The target is N-acetylmuramoyl-L-alanine amidase from Terrabacteria group bacterium ANGP1, possibly one domain of a longer protein; enzymes of this family cut the bond between sugar and peptide in bacterial cell walls. The binder is a nanobody, which meets the target through three loops, CDR1, CDR2 and CDR3. Nobody has measured binding here: the structures and the effects described are all output from a structure prediction model.

The site poses a mixed chemical problem. Target residues R57, R78 and K88 carry positive charge, while F52, W59 and Y64 offer aromatic surface. Between them lie small residues such as A39, G58 and A85, and stretches of exposed backbone that can hydrogen-bond. A binder must answer charge, grease and polar backbone at once, within a few loops. Each mutant below changes one binder residue in the running best, and the reader may like to predict the result before reading on. Residues are numbered sequentially along each chain, not by an antibody scheme.

Target sequence: MPEDYQIIDLTLTLPRNPNSPYTPRNMASIHWIVVHHSAGPPDQTPETIARFHVETRGWSGIGYNHLIYEDGRIFAGRPLDVLPACVKGHNEESLCICFVGDFSTLPPSRTAIAAGIWLTRLLRNAYPQIIGLRGHREMPDQATPCPGAAFDLAGYRAQAGMLA

Starting nanobody: QVQLVESGGGSVQPGGSLRLSCVVSGYTLSIDSIGWFRQVPGKGLEWVSGIDFYEGNTYYADSVKGRFTISQDNAKNTVYLQMNSLKPEDTAMYYCAADDSNEPTKITYDYWGKGTQVTVSS

Modelled complex:
């Protein structure tokens, strides 16, 4: 078991919208881990993503709960006990992990996938109300290719021991 | 495709009110947000207000805060801009635009209405 993974906690340091506080949620409502890609450069920083969400979209803060980079770094962004902004109409039941990069044609690195599996297993064990894992496009009423056609969702679920 | 049709423009005296409507039709699942923009002749477009469908939040340019209110009626696929305490400097062609990026990290206004004129004068 790799013991070197850690989550770098940015929940208190990333940009926030001073006029739009986070909305609390009941942790018991979280049923799905939902994977995303950022659909942009793989080196886009957590601060740059958060500034786009706050300054351009007007959101309360970064929309995702976690970010995973191609080198395997894991960051915590939006706290789990508030509504994320990641799945239109389904934020309440979603815990959102974003793989930073565009995976329309090439998959995430093996390093990123390993980090994501580690985090997914950690979260599954910590929150037994989570019943499965889906890509953003697999959630109800979504019109998106996210997390990209090259993201092997079935393989990811199998490695993480998760249901669809 | 997505189509946008604005209505509700007209002439009003300073201090008056108007409500603009933006009726959205077509493939609306692809729409992440709706923005209102305005253009004074001879000047560029100015963002006025927006409504986001991920968080449901509403946003305003500083020049209109406290006077304008954006809202939606999902049953009618319509976004409204209530404009109160109108000033002569609010005179412009008003457009609604739809963001169809389908990604939280992008915003792309690919669909625009033809606009509705608002004139504030004595």
């Amino acid at each position: 078991m790799p013991e070197d993974y850690q989550i770098i906690d940015l929940t208190l340091t990333l940009p926030r919208n001073p006029n739009s506080p986070y909305t609390p949620r009941n942790m018991a409502s979280i049923h799905w881990i939902v994977v995303h890609h950022s659909a942009g450069p793989p080196d886009q920083t957590p601060e740059t993503i958060a500034r786009f969400h706050v300054e351009t979209r007007g959101w309360s803060g970064i929309g995702y709960n976690h970010l995973i980079y191609e080198d395997g770094r894991i960051f915590a962004g939006r706290p789990l006990d508030v509504l994320p902004a990641c799945v239109k109409g389904h934020n309440e039941e979603s815990l959102c992990i974003c793989f930073v990069g565009d995976f329309s044609t090439l998959p995430p690195s093996r390093t990123a996938i390993a980090a994501g599996i580690w985090l997914t297993r950690l979260l599954r064990n910590a929150y037994p109300q989570i019943i499965g894992l889906r890509g953003h496009r697999e959630m109800p009423d979504q019109a998106t290719p996210c997390p990209g056609a090259a993201f092997d969702l079935a393989g990811y679920r199998a490695q993480a021991g998760m249901l669809a | 495709q997505v189509q946008l049709v604005e209505s509700g423009g007209g002439s009003v005296q300073p201090g008056g009110s108007l409500r603009l409507s933006c009726v959205v039709s077509g493939y609306t699942l692809s729409i992440d947000s709706i923005g209102w923009f305005r253009q004074v002749p001879g000047k560029g477009l100015e963002w006025v207000s927006g409504i986001d469908f991920y968080e449901g939040n509403t946003y305003y340019a500083d020049s209109v805060k406290g006077r304008f209110t954006i809202s939606q009626d999902n049953a009618k696929n319509t976004v409204y801009l209530q404009m109160n305490s109108l000033k002569p400097e609010d005179t412009a062609m008003y457009y609604c635009a739809a963001d169809d990026s389908n990604e939280p990290t992008k915003i792309t206004y690919d669909y625009w209405g033809k606009g509705t004129q608002v004139t504030v004068s004595s």

### Mutant 1: D52→F

D52 sits in CDR2 of the binder, where its side chain hydrogen-bonds to target W59 and packs against it. The substitution puts a phenylalanine there.

Binding outlook for D52→F: likely negative, and by a large margin. The running best remains the starting nanobody. The model gives no trustworthy placement for F52 of the binder, so its new contacts cannot be read. A probable reason is that phenylalanine is bulkier and lacks the aspartate's negative charge, in a region rich in positive charge.

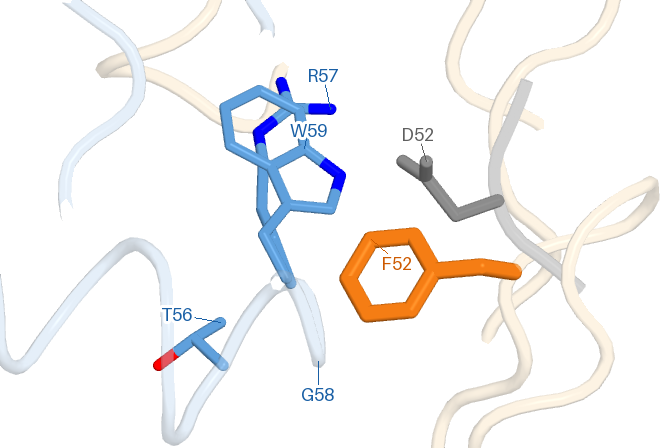
Close-up of D52→F, with the old side chain in gray, the new one in orange and target residues T56, R57, G58 and W59 in blue. Dashes in these pictures mark polar contacts in a single prediction; a bond that most other predictions lack is treated as absent in the text.

### Mutant 2: F53→H

The next position along CDR2, F53, makes only slight contact with target K88. Histidine replaces it, keeping a ring but a smaller and more polar one.

If F53→H is introduced, the predicted verdict for binding is improvement. The substitution is carried forward into the running best. H53 now packs against K88, and its more polar ring may be better company for a charged lysine than phenylalanine's purely hydrophobic one.

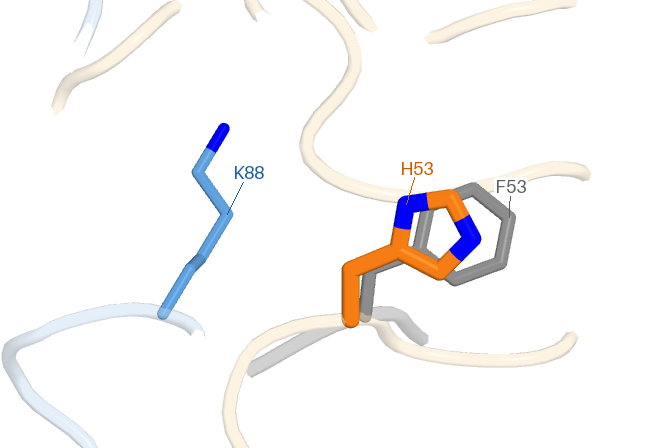
Close-up of F53→H beside target residue K88.

### Mutant 3: K106→Y

K106 belongs to CDR3. Its side chain hydrogen-bonds to the backbone of target A39 and packs on that residue, while its own backbone hydrogen-bonds to target R57. Tyrosine takes its place.

The best guess from the model is that K106→Y greatly weakens binding, so the running best keeps K106. Y106 has no reliably modelled position. The bulky aromatic ring may simply be a poor substitute for a slender, charged chain beside small A39.

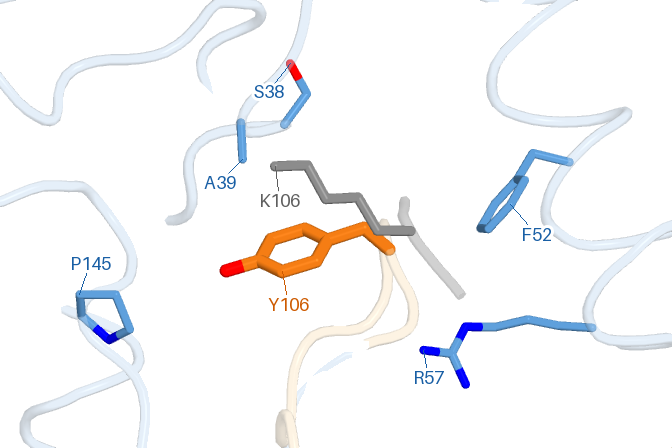
Close-up of K106→Y, with target residues S38, A39, F52, R57 and P145.

### Mutant 4: E103→I

E103, also in CDR3, packs on target A39, and its backbone hydrogen-bonds to target R57. The substitution exchanges its charged side chain for the hydrophobic one of isoleucine.

E103→I is likely an improvement, according to the prediction, and it joins F53→H in the running best. I103 packs on target H37 and C146 instead of A39, and the backbone bond to R57 survives. The gain probably reflects a hydrophobic side chain suiting this packing surface better than a charged one.

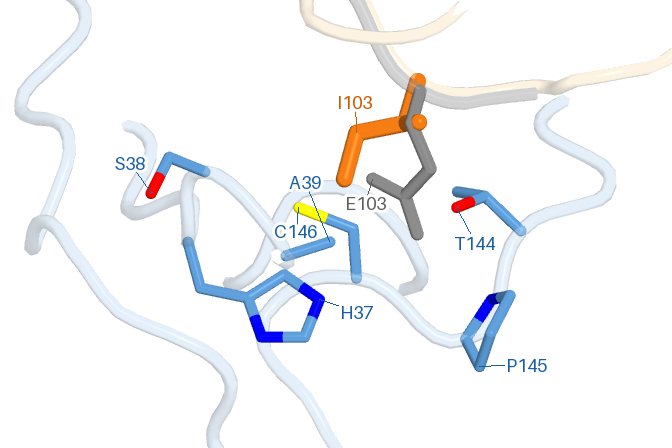
Close-up of E103→I, with target residues H37, S38, A39, T144, P145 and C146.

### Mutant 5: S30→R

S30 lies in CDR1 at the margin of the interface, within slight contact of target K88 and A143. Arginine is much longer and brings a positive charge.

S30→R in the binder is expected to leave affinity for the target about where it was. The running best stays unchanged, with S30. R30 makes the same slight contacts with K88 and A143. That fits the flat result, since an arginine has no charge attraction to offer a lysine.

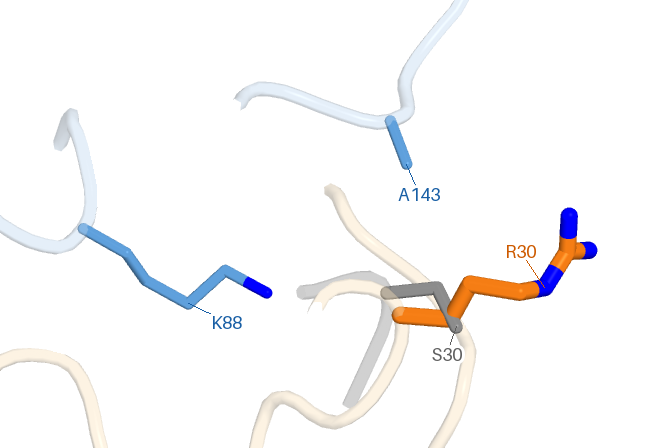
Close-up of S30→R, with target residues K88 and A143.

### Mutant 6: Y54→Q

Y54 reaches from CDR2 over several target residues. It packs on W59, A85, C86 and K88, and its backbone hydrogen-bonds to N91. Glutamine is polar and has no ring.

Curator note: with Y54→Q in place, the binder plausibly binds the target far worse. Y54 stays in the running best. The modelled position of Q54 is too uncertain to interpret. Loss of the aromatic surface that covered W59 and its neighbors is a likely contributor.

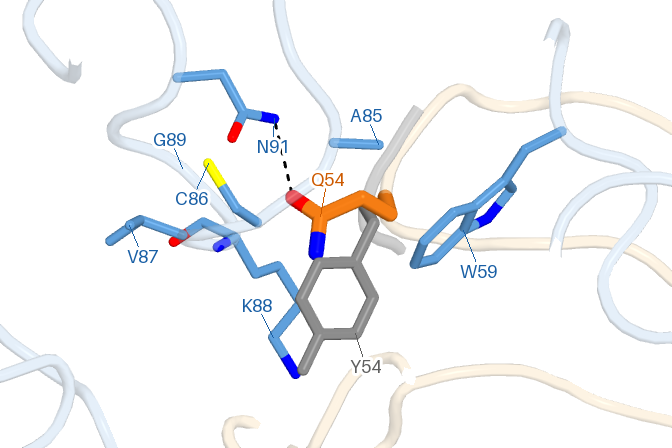
Close-up of Y54→Q, with target residues W59, A85, C86, V87, K88, G89 and N91.

### Mutant 7: D52→Y

This mutant returns to D52, which in the running best forms a salt bridge with target R57 as well as hydrogen-bonding to W59 and packing on it. Tyrosine is aromatic, like phenylalanine, but carries a hydroxyl group.

The binding outlook for D52→Y is likely negative, again strongly so, and D52 is retained. No dependable pose emerges for Y52. Adding a polar group to the ring does not rescue the position in the model, which is consistent with a need for negative charge, for a smaller side chain, or for both.

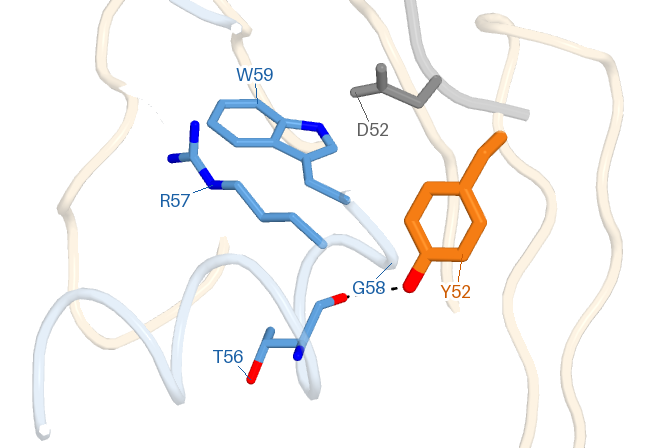
Close-up of D52→Y, with target residues T56, R57, G58 and W59.

### Mutant 8: E55→M

E55, in CDR2, has several roles. It forms a salt bridge with target R78, hydrogen-bonds to both the side chain and the backbone of S60, and packs on W59 and A85. Methionine is of similar length but uncharged.

If E55→M is introduced, the predicted verdict is a large impairment, and the running best keeps E55. The model does not settle on a placement for M55. Because the two side chains are similar in size, the lost charge is the more probable cause: methionine cannot form a salt bridge with R78.

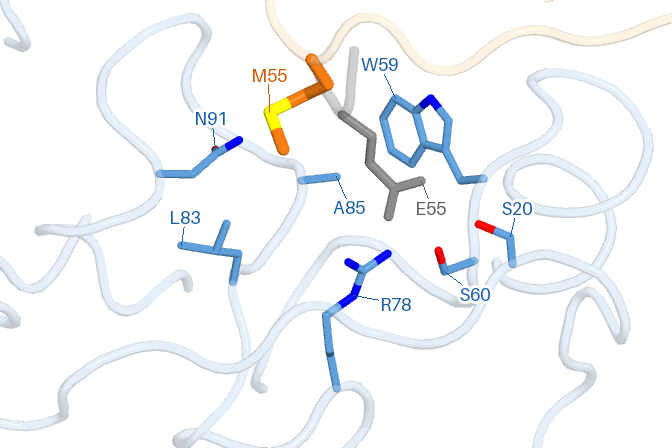
Close-up of E55→M, the variant laid onto the earlier design's pose, with target residues S20, W59, S60, R78, L83, A85 and N91.

### Mutant 9: Y59→R

Y59 stands near the end of CDR2 and packs on target R57 and G58. The substitution trades its aromatic ring for a long, positively charged chain.

The model's guess is that Y59→R strengthens binding, and the substitution enters the running best. The side chain of R59 hydrogen-bonds to the backbone of target T56 and packs on T56 and G58. Nearby, binder N57 gains a hydrogen bond to the backbone of G58. A flexible polar chain may suit this edge better than a large ring.

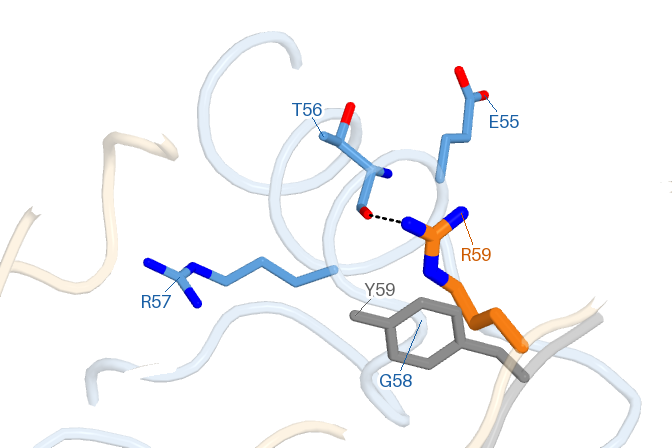
Close-up of Y59→R, with target residues E55, T56, R57 and G58.

### Mutant 10: D32→W

D32, in CDR1, forms salt bridges with both target R57 and target K88, and packs on K88. Tryptophan is large, aromatic and uncharged.

D32→W is likely a setback, and a large one by the model's estimate. D32 remains in the running best. W32 cannot be placed with confidence. The simplest inference is that two positive target residues lose their negative partner.

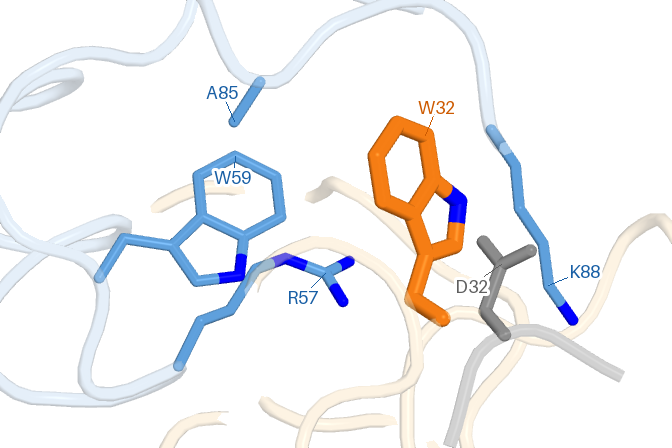
Close-up of D32→W, with target residues R57, W59, A85 and K88.

### Mutant 11: I107→A

I107, in CDR3, packs on target F52 and T56. Alanine keeps the hydrophobic character but removes most of the side chain.

I107→A in the binder is expected to lower affinity for the target greatly, so I107 is kept. The model offers no firm pose for A107. Alanine is probably too small to fill the space that isoleucine occupies against F52.

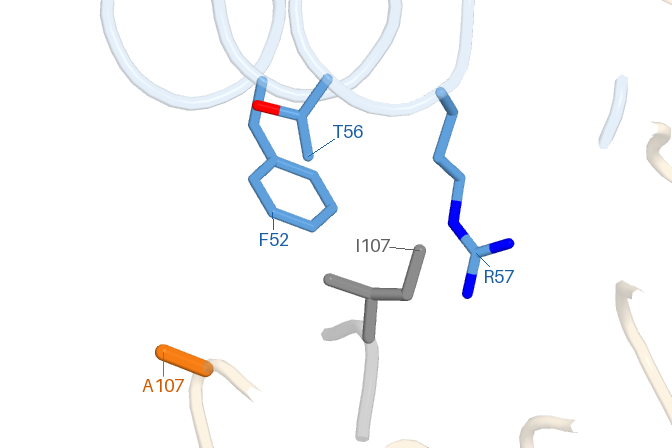
Close-up of I107→A, the variant laid onto the earlier design's pose, with target residues F52, T56 and R57.

### Mutant 12: R59→D

The arginine introduced at position 59 hydrogen-bonds to the backbone of target T56 and packs on T56 and G58. Aspartate is shorter and reverses the charge.

Curator note: with R59→D in place, the binder plausibly binds the target about the same. The running best keeps R59. D59 has only slight contact with G58, so the contacts do not explain why so little is lost. Perhaps this edge accepts polar side chains of either charge.

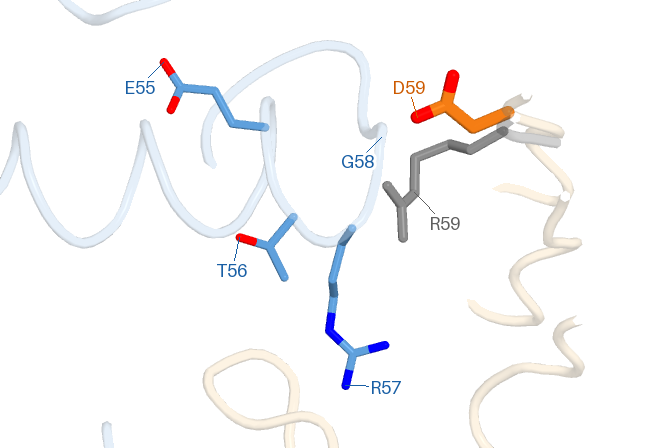
Close-up of R59→D, with target residues E55, T56, R57 and G58.

### Mutant 13: R59→K

Here R59, with the same contacts to T56 and G58, gives way to lysine, which preserves the positive charge.

The binding outlook for R59→K is likely neutral, and R59 again stays. The side chain of K59 hydrogen-bonds to the backbone of target E55 instead of T56, and still packs on G58. Elsewhere, binder N102 loses its hydrogen bond to target K88. The similar charge and length of the two side chains may account for the small effect.

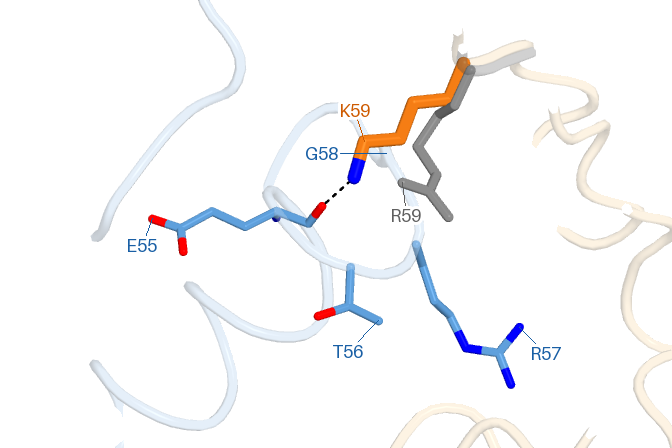
Close-up of R59→K, with target residues E55, T56, R57 and G58.

### Mutant 14: Y54→W

Y54 now packs on target W59, A85, C86, V87 and K88, with its backbone still bonded to N91. Tryptophan is a larger aromatic.

If Y54→W is introduced, the predicted verdict is a large impairment, and Y54 is kept. W54 packs on the same five residues, but the backbone bond to N91 is gone. Binder D32 no longer packs on K88, N57 loses its hydrogen bond to S20, and I103 its packing on H37. The larger ring may fit only by disturbing its surroundings.

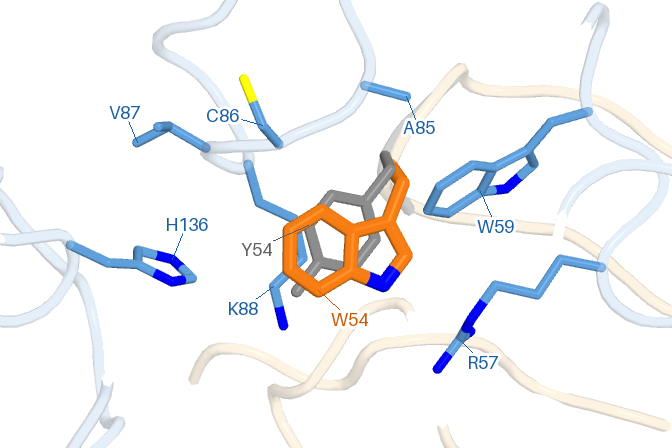
Close-up of Y54→W, with target residues R57, W59, A85, C86, V87, K88 and H136.

### Mutant 15: Y54→F

Phenylalanine is the closest relative of tyrosine, differing only in the missing hydroxyl. It replaces Y54 and its packing on W59, A85, C86, V87 and K88.

The model's guess is that Y54→F weakens binding, and by a large amount, so Y54 stays. F54 keeps the backbone bond to N91 and all the packing except that on V87. Binder D32, R59 and I103 lose packing on K88, T56 and H37 respectively. These changes look modest beside the predicted drop. The missing hydroxyl is the only chemical difference, but the contacts do not show what it does.

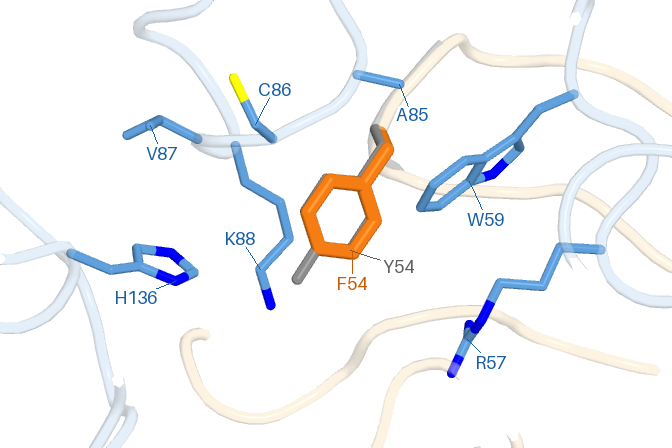
Close-up of Y54→F, with target residues R57, W59, A85, C86, V87, K88 and H136.

### Mutant 16: Y54→G

Glycine removes the side chain of Y54 altogether, and with it the means of packing on W59, A85, C86, V87 and K88.

Y54→G is likely a severe setback in the model's terms, and the running best holds on to Y54. G54 has no well-defined modelled position. With no side chain, glycine cannot replace the aromatic packing.

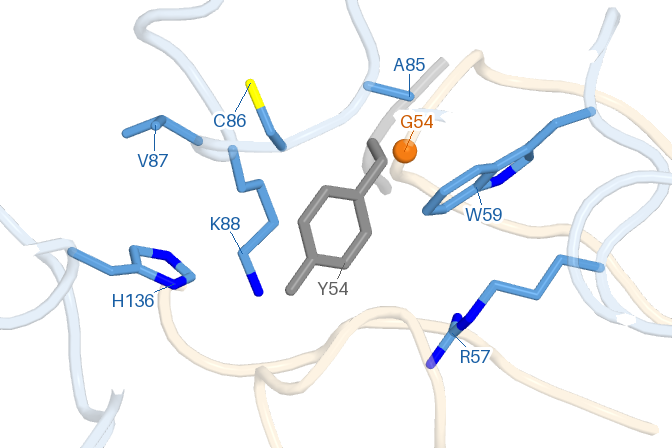
Close-up of Y54→G, with target residues R57, W59, A85, C86, V87, K88 and H136.

### Mutant 17: P104→I

P104, in CDR3, packs on target W59 and Y64, and its backbone hydrogen-bonds to H53 and R57. Isoleucine is also hydrophobic, but lacks proline's closed ring.

P104→I in the binder is expected to lower affinity for the target by a large amount, so P104 is retained. Yet I104 keeps both backbone bonds and packs on H53 and C86 as well as W59 and Y64. The losses lie elsewhere: D32 packing on K88, N102 bonding to K88, and I103 packing on H37. Contacts alone do not explain so large an effect; the loss of proline's rigidity may matter.

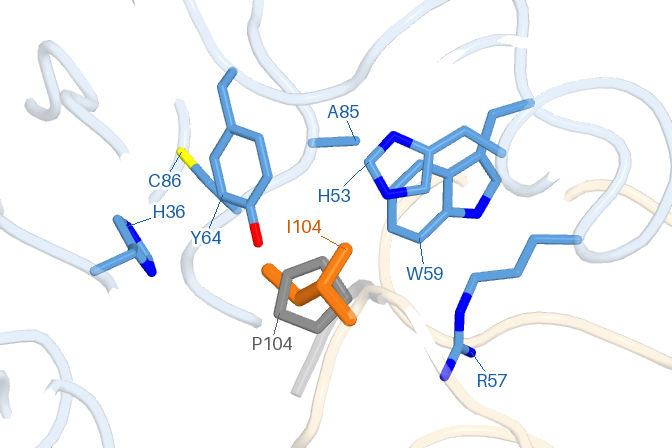
Close-up of P104→I, with target residues H36, H53, R57, W59, Y64, A85 and C86.

### The final design

The overall best carries three substitutions, F53→H, E103→I and Y59→R. It is predicted to bind far better than the starting nanobody, with moderate confidence in the modelled interface.

Final nanobody: QVQLVESGGGSVQPGGSLRLSCVVSGYTLSIDSIGWFRQVPGKGLEWVSGIDHYEGNTRYADSVKGRFTISQDNAKNTVYLQMNSLKPEDTAMYYCAADDSNIPTKITYDYWGKGTQVTVSS

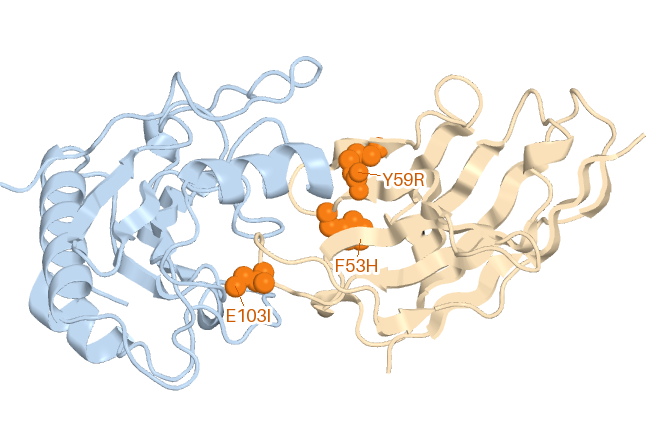
The whole final complex, with the target in pale blue, the binder in pale orange and the side chains that differ from the start as orange spheres.

### What this target wants from a binder

The predictions favor negative charge facing the target's basic residues. D32 answers R57 and K88, D52 answers R57 while bonding to W59, and E55 answers R78. Every uncharged replacement tried at these positions is predicted to be much worse, though the aromatic ones at 32 and 52 also add bulk.

At position 54 they favor tyrosine specifically. Glutamine, glycine, tryptophan and even phenylalanine all fall far behind, so aromatic packing over W59, A85 and K88 seems necessary but not sufficient.

In CDR3, the model prefers isoleucine at 103, against H37 and C146, and a side chain larger than alanine at 107, against F52 and T56. It also prefers proline at 104 and lysine at 106, though each rests on a single failed replacement.

Around the edge, histidine at 53 is favored over phenylalanine beside K88. Position 59 favors arginine over tyrosine, but aspartate and lysine do about as well as arginine, so no single charge or hydrogen bond there appears essential. Position 30 seems indifferent to the one change tried.

The changes to avoid, on this evidence, are those that strip acidic side chains from the basic patch, alter Y54, or shrink I107.